Mutating a nanobody against a Corynebacterium dehydrogenase

The target is the NAD binding domain protein of a Corynebacterium 3-hydroxyacyl-CoA dehydrogenase.

Target sequence: MASSTSAILPSRIAEGNPAADRIVIGHPFTPPALMPVLEVVPGPATSPETVDRALEVYAELGFEPSALKKEIPGFVGNRIQKVIMWEAISLVQQGVIDAKDLDTIVRNSLGLRYAATGPFESNRLGGGPDGIKSIIEHIAGAWDTELVAGVPDMSDLDEVYAQVDAAYGNDEATFEAGTQRRNALLRGFLDVRETH

Starting nanobody, numbered sequentially along the chain: QVQLVESGGGLVQAGGSLRLSCAASGYISDDYIFGWYRQAPGKERELVAGILLFRDGTYYADSVKGRFTISRDNAKNTVYLQMNSLKPEDTAVYYCAAALLDKLTEPYWGQGTQVTVSS

In silico complex, binder last:
């Protein structure tokens, strides 16, 4: 790591920098004390040796680093998180479901499953012995015209905020309690994962 | 607003030991990673050892594994580098560095402490 990191893409940091081949971003996830992954993000000028070195250092530090092949706004994790959050907001705004009930569905279904298997492995297993092609072809025939992603109205969030505040609070005491509960659950799952 | 002050450098004969200290002052959150770097004359600065403050995790460069040990004293906001079995090629200015894991921060650097290993 040859230079300081910033809020912007590696390519923006590297502009005019003679050490551009040594610039790479390590992006952690909250809470960093527990979350094992770091996204290792190269810019266009970053050398493969720099990426390999970063992966080695972060792995030795106890992370499970994962390298992107190229930079993209929001990297991988935040892009997927945005898609999920935008759909969730849209469903609440459309009156399909309240925010707390949506969280109940997510955390007890796909969210739980994604802690064990990512989206591709989940679908590979969903296809049975015949693999991911079998399940994708089945889903595509059933879902392609009926499942159109919702677009939330980002100028009209008051009802969403009110529902979230009612469910989870909006003060220091509820923040601390929720954080402690989340971290305890994450610790428990990570402990089980070490034995499997 | 983190300030880092290294100490413990000096002259030592090959095979000897030194312990470097890095005292951190100012505001420190639990997201920090500390590292020791060294820069020999005419060479690029290299990462020698690293330590996480918020979970178990250390890193050592291959050239120092088994000889150097990084550790911390959380009560004093101090990170140490115990350097044993020193070799002339360990001669360098040693820098302490601290950084948030967050992509939005720059590392803080100390001013460095000279370590000279005579043959």
């Amino acid at each position: 790591m040859a230079s300081s990191t910033s809020a912007i893409l590696p390519s923006r940091i590297a502009e005019g920098n003679p050490a551009a081949d040594r610039i790479v971003i390590g992006h952690p996830f909250t809470p960093p004390a527990l979350m094992p992954v770091l996204e290792v993000v190269p810019g266009p000028a970053t050398s493969p040796e720099t990426v390999d070195r970063a992966l080695e250092v972060y792995a030795e530090l106890g992370f499970e680093p994962s390298a992107l092949k190229k930079e993209i706004p929001g990297f991988v994790g935040n892009r997927i998180q945005k898609v999920i959050m935008w759909e969730a907001i849209s469903l609440v705004q459309q009156g399909v479901i309240d925010a707390k009930d949506l969280d109940t569905i997510v955390r007890n279904s796909l969210g739980l499953r994604y802690a064990a298997t990512g989206p591709f492995e989940s679908n590979r297993l969903g296809g049975g012995p015949d693999g991911i092609k079998s399940i994708i072809e089945h889903i595509a025939g059933a879902w392609d015209t009926e499942l159109v992603a919702g677009v939330p109205d980002m100028s009209d969030l008051d009802e969403v905020y009110a529902q979230v505040d009612a469910a989870y609070g909006n003060d220091e005491a509820t923040f601390e309690a929720g954080t402690q509960r989340r971290n305890a659950l994450l610790r428990g799952f990570l402990d089980v994962r070490e034995t499997h | 607003q983190v300030q880092l002050v290294e100490s413990g450098g000096g002259l030592v004969q090959a095979g000897g030991s030194l312990r470097l200290s890095c005292a951190a002052s100012g505001y420190i959150s639990d997201d920090y990673i500390f590292g020791w770097y060294r820069q020999a004359p005419g060479k690029e600065r290299e990462l020698v050892a690293g330590i996480l403050l918020f979970r178990d995790g250390t890193y050592y460069a291959d050239s120092v594994k088994g000889r150097f040990t990084i550790s911390r004293d959380n009560a004093k906001n101090t990170v140490y580098l115990q350097m044993n079995s020193l070799k002339p090629e360990d001669t360098a200015v040693y820098y302490c560095a601290a950084a948030l894991l967050d992509k939005l921060t720059e590392p803080y650097w100390g001013q460095g402490t000279q370590v000279t290993v005579s043959s």

Nothing here is measured: every structure and every effect on binding is a model's prediction.

Does mutating the nanobody's Ile51 to Trp and Thr58 to His sacrifice binding strength? Both lie in CDR2. Ile51 has no lasting target contact, and Thr58 grazes the target's Glu60 and Leu61.

Prediction: yes, strength is sacrificed, and the mutant finds no reliable pose. Two bulky rings may distort the loop, though either could be responsible.

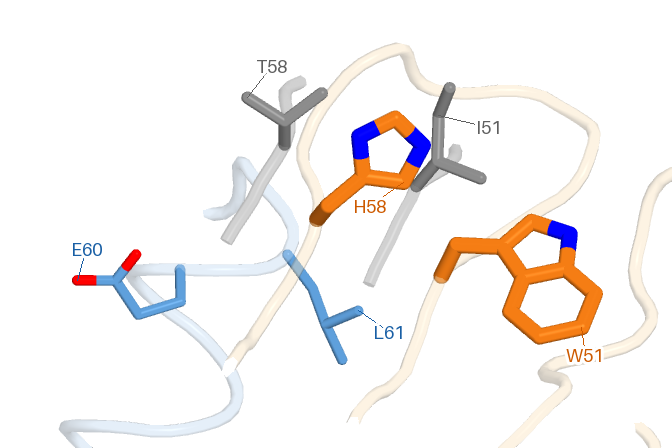
Thr58 to His and Ile51 to Trp near target Glu60 and Leu61, with old side chains gray, new ones orange and target residues blue. Dashes in these pictures mark polar contacts in a single prediction; the discussion ignores those that don't recur across predictions.

Any binding benefit from Asp102 to Ser with Thr105 to Ser, in CDR3? Asp102 brushes target Pro28, while Thr105 holds nothing steadily.

Prediction: no benefit, no harm. Ser102 forms a backbone-to-backbone hydrogen bond with target Gly26, and Ser105 skims target Arg22 and Ile23. However, the binder's Phe54 leaves target Phe63 and its Leu101 leaves target Pro28, so gains and losses may cancel. We keep the starting design.

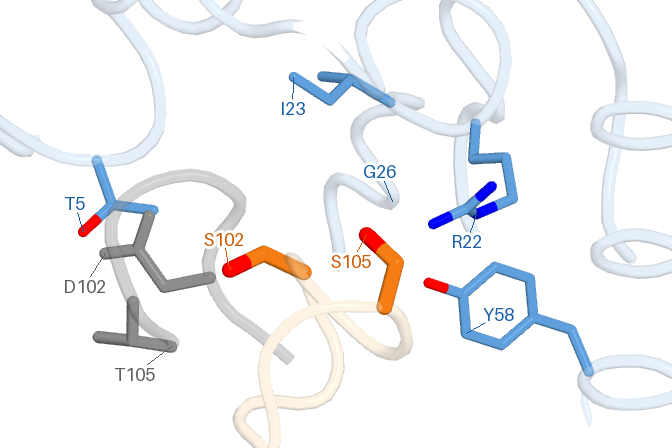
Asp102 to Ser and Thr105 to Ser, with target Arg22, Ile23 and Gly26.

What is the verdict on Asp102 to Thr with Leu104 to Arg? Again Asp102 only brushes target Pro28, and Leu104, also in CDR3, has no regular partner.

Prediction: beneficial, and this becomes the best design so far. Thr102 rests against target Pro28 and Arg104 against target Ile25. Threonine's methyl group plausibly suits a proline ring better than a carboxylate does, but the two mutations share the credit.

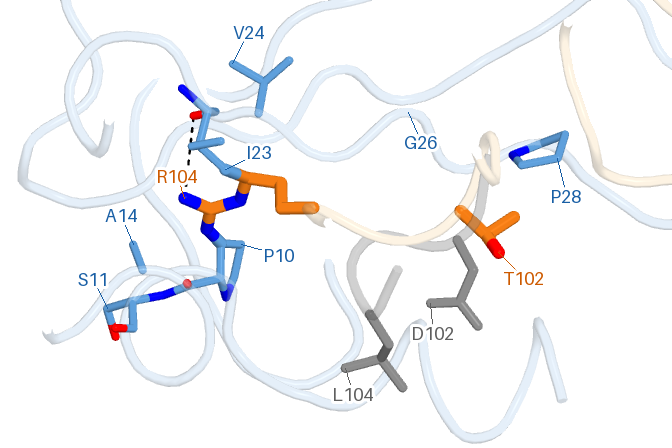
Leu104 to Arg and Asp102 to Thr, with target Ile23, Val24, Gly26 and Pro28.

Is the effect of Leu52 to Asn with Thr105 to Ser positive, negative or null? Leu52, in CDR2, lies against the target's hydrophobic Leu61 and Phe63. Thr105 has no stable contact.

Prediction: negative. Asn52 keeps both neighbours and hydrogen-bonds to the backbone of Leu61, while Ser105 stays unengaged. But the pose shifts, and despite some new packing, the binder's Arg55 loses its hydrogen bonds to the backbone of target Pro32 and Met35. That may outweigh the gain.

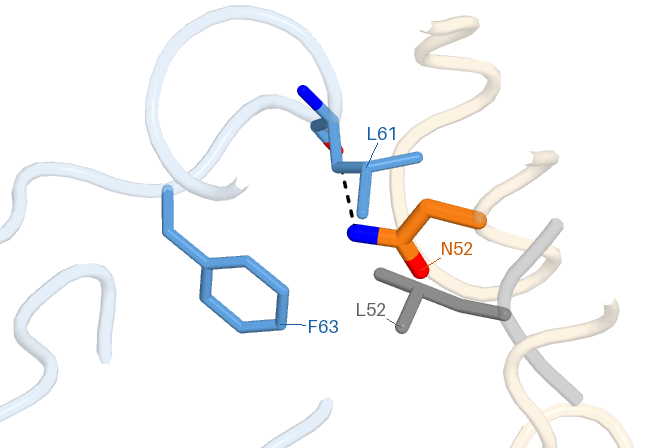
Leu52 to Asn beside target Leu61 and Phe63.

Do Arg55 to Asn and Tyr59 to Glu, both in CDR2, cost binding strength? Arg55 hydrogen-bonds to the backbone of target Pro32, Met35 and Gly62 and leans on Ala33 and Phe63. Tyr59 covers target Val57, Glu60 and Leu61.

Prediction: yes, a great deal, and no dependable pose emerges. Asparagine probably lacks arginine's reach, and glutamate replaces an aromatic ring with a negative charge near target Glu60. Either could do the damage.

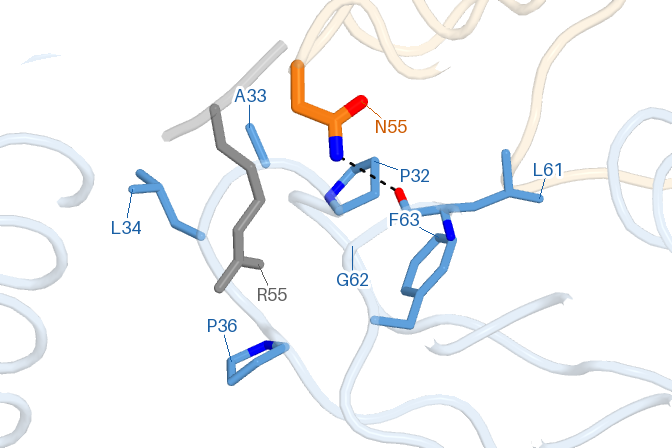
Arg55 to Asn, with target Pro32, Ala33, Gly62 and Phe63.

Is anything gained from Leu52 to Asn, Phe54 to Ala and Thr105 to Ser together? Leu52 touches target Leu61 and Phe63, Phe54 in CDR2 touches target Pro32 and Phe63, and Thr105 has no settled contact.

Prediction: yes, a benefit, and all three are carried forward. Asn52 again bonds to the Leu61 backbone, and Ala54 retains only Pro32. In the shifted pose, the binder's Arg55 trades its backbone hydrogen bond to target Met35 for one to Ala33. The other two mutations lost ground as a pair, so Ala54 makes the difference in this setting, perhaps by giving the loop room to settle.

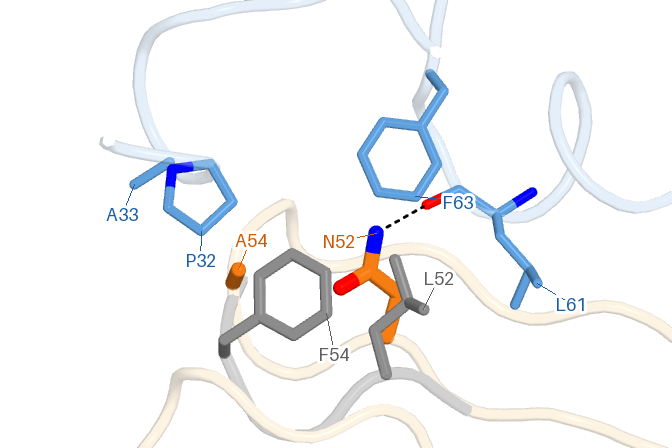
Leu52 to Asn and Phe54 to Ala, with target Pro32, Ala33, Leu61 and Phe63.

How should we judge Gly50 to Trp with Asn52 to Asp? Gly50, in CDR2, just reaches target Leu61. Asn52 bonds to that residue's backbone and nestles against it and Phe63.

Prediction: severely detrimental, with no credible pose. Tryptophan may not fit where glycine sat, and aspartate loses the amide's hydrogen-bond donor while bringing charge to a hydrophobic patch.

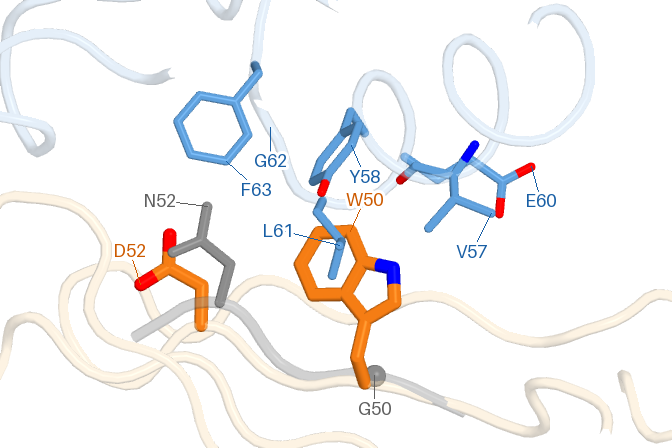
Asn52 to Asp and Gly50 to Trp, with target Leu61, Gly62 and Phe63.

Which way does affinity move with Ala54 to Leu, Thr102 to Phe and Arg104 to Val? Ala54 and Thr102 now both touch target Pro32, and Arg104 grazes target Ile25 and Phe75.

Prediction: sharply down, and the model cannot place the mutant with confidence. Enlarging two side chains beside the same proline may crowd it, though no mutation is tested alone.

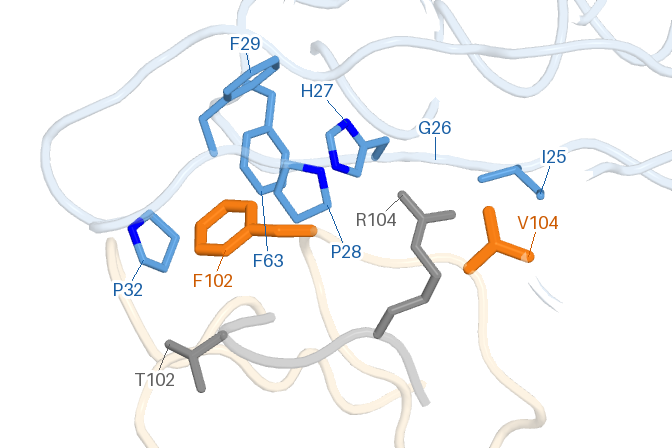
Thr102 to Phe and Arg104 to Val, with target Ile25, Pro28 and Pro32.

Do Arg55 to His, Thr58 to Gln and Arg104 to Tyr sacrifice strength? Arg55 bonds to the backbone of target Ala33 and Gly62 and contacts Pro32, Pro36 and Phe63. Thr58 skims target Glu60 and Leu61, and Arg104 skims Ile25 and Phe75.

Prediction: yes, binding weakens. The pose moves, Gln58 makes a backbone-to-backbone hydrogen bond with target Glu60, and Tyr104 meets target Ser3 and Thr5. His55 keeps only a contact with Gly62, so losing arginine's network is the likeliest cause.

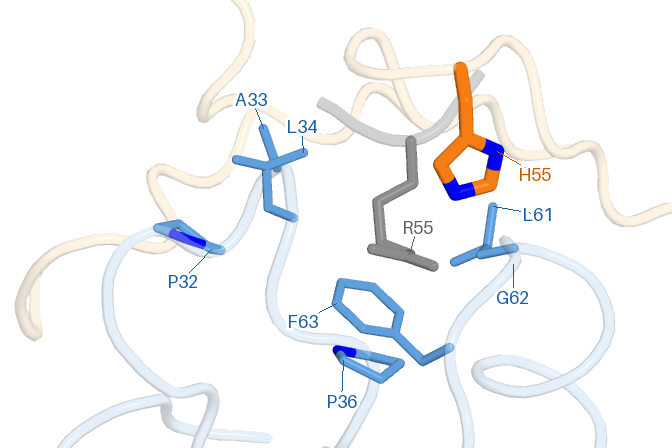
Arg55 to His, with target Pro32, Ala33, Pro36, Gly62 and Phe63.

Any benefit from Ile51 to Arg with Arg104 to Leu? Ile51 now lightly touches target Leu61, as Arg104 does target Ile25 and Phe75.

Prediction: neither benefit nor harm, so the best design so far stands. Arg51 remains marginal, and Leu104 finds target Leu38 and Tyr58 in a shifted pose. The binder's Asn52 loses target Phe63, and its Ala54 moves from target Pro32 to Ala33. Contacts seem to be exchanged without net gain.

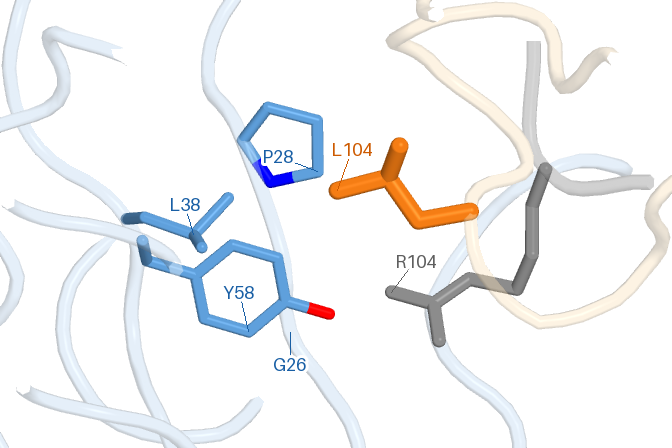
Arg104 to Leu, with target Leu38 and Tyr58.

What is the verdict on Arg104 to Val with Glu106 to Asp, in CDR3? Arg104 has only its faint contacts with target Ile25 and Phe75, and Glu106 has none that persist.

Prediction: beneficial, and we adopt both. The pose shifts, yet neither new residue holds the target steadily, so the contacts do not explain the gain.

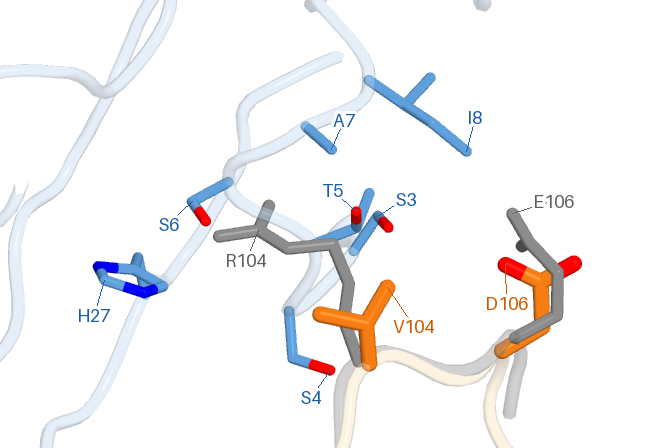
Arg104 to Val and Glu106 to Asp, with target Ser3 through Ile8 and His27.

Is the effect of Asp56 to Gly with Val104 to Arg positive, negative or null? Neither Asp56, in CDR2, nor Val104 has a steady partner on the target.

Prediction: positive, and both join the best design so far. Arg104 now lies against target Phe75, although the binder's framework Leu47 loses target Val57. Gly56 makes no lasting contact. Arginine can pair well with an aromatic ring, and glycine may ease the turn beside Arg55, but their contributions cannot be separated.

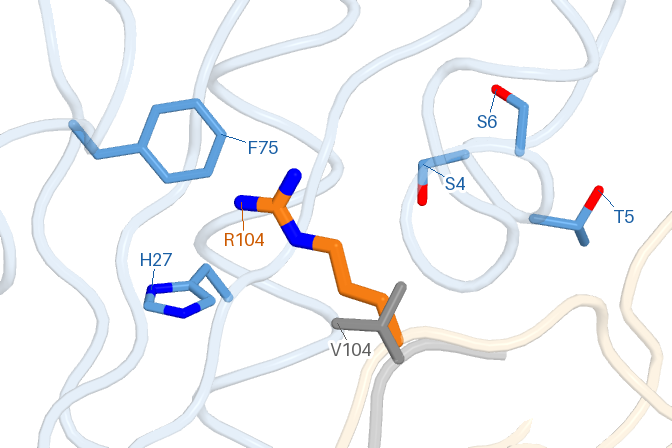
Val104 to Arg, with target His27 and Phe75.

Is strength given up by Ala54 to Leu with Tyr59 to Glu? Ala54 sits against target Pro32. Tyr59 hydrogen-bonds to target Arg53 and covers Val57, Glu60 and Leu61.

Prediction: yes, heavily, and no trustworthy pose remains. Glutamate would give up the ring's broad contact and may repel Glu60, while leucine may crowd Pro32. Each has appeared in another large loss, but never alone.

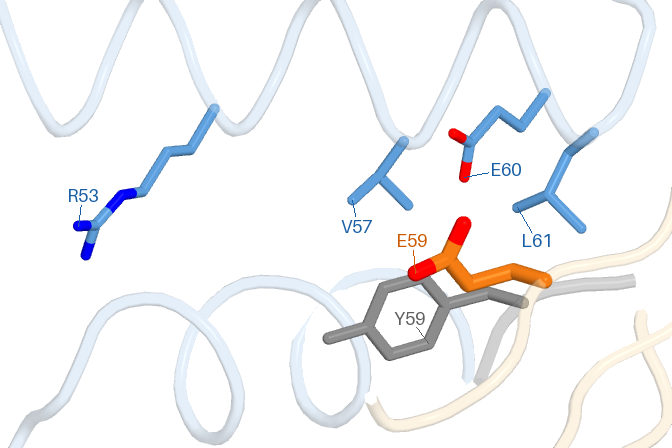
Tyr59 to Glu, with target Arg53, Val57, Glu60 and Leu61.

Does binding benefit from Gly50 to Val, Asn52 to Ile and Tyr59 to Phe? All three touch target Leu61, Gly50 only faintly. Asn52 hydrogen-bonds to its backbone, and Tyr59 to target Arg53.

Prediction: no, they are a serious liability, leaving no convincing pose. Isoleucine and phenylalanine cannot make those side-chain hydrogen bonds. Since leucine was tolerated at 52, added bulk at 50 or the missing hydroxyl at 59 may matter more.

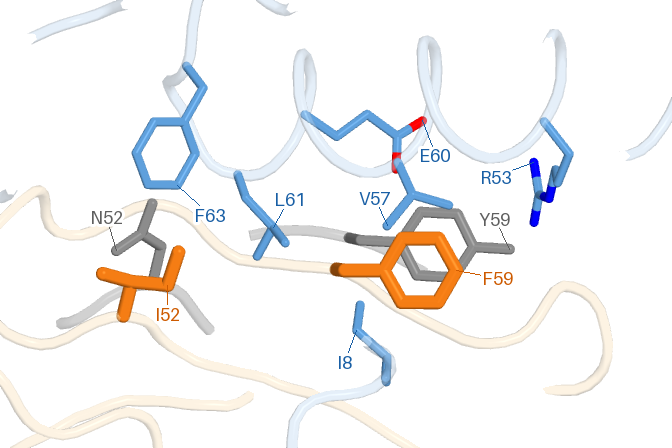
Tyr59 to Phe and Asn52 to Ile, with target Arg53, Val57, Leu61 and Phe63.

And the verdict on Gly50 to Phe, Leu101 to Trp and Thr102 to Leu? Gly50 grazes target Leu61. In CDR3, Leu101 fits against target Pro28, Pro32 and Phe63, and Thr102 against Pro32.

Prediction: strongly detrimental, and the pose is uncertain. All three side chains grow, which probably overfills a close-fitting surface.

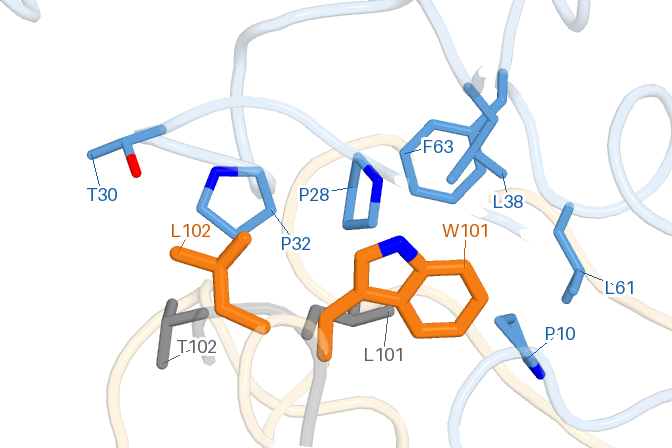
Leu101 to Trp and Thr102 to Leu, with target Pro28, Pro32 and Phe63.

The best design overall carries Leu52 to Asn, Phe54 to Ala, Asp56 to Gly, Asp102 to Thr, Leu104 to Arg, Thr105 to Ser and Glu106 to Asp. It is predicted to bind far better than the start, with moderate confidence in its interface.

Final sequence: QVQLVESGGGLVQAGGSLRLSCAASGYISDDYIFGWYRQAPGKERELVAGINLARGGTYYADSVKGRFTISRDNAKNTVYLQMNSLKPEDTAVYYCAAALLTKRSDPYWGQGTQVTVSS

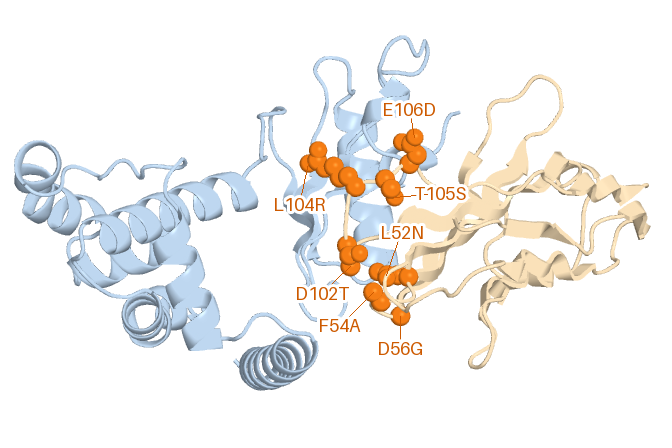
The final complex, with the target pale blue, the binder pale orange and side chains that differ from the start as orange spheres.

So what does this target want? The predictions favor covering its Leu61, Phe63, Pro28 and Pro32 with modestly sized side chains, supplied by the binder's Ile33, Asn52, Ala54, Leu101 and Thr102. Asn52 adds a backbone hydrogen bond and pays off in company with Ala54. They favor a long hydrogen-bond donor, Arg55, reaching the backbone of target Pro32, Ala33 and Gly62, and an aromatic ring with a hydroxyl, Tyr59, lying along the target's helix and bonding to Arg53. Around the edge, the binder's Glu44 and Asp106 form salt bridges with target Arg22 and Arg12, while position 104 tolerates several side chains.

The predictions argue against enlarging Gly50, shortening Arg55, placing acids at 52 or 59, and adding bulk around target Pro32. These warnings all come from combined mutations, so each points to a likely cause only.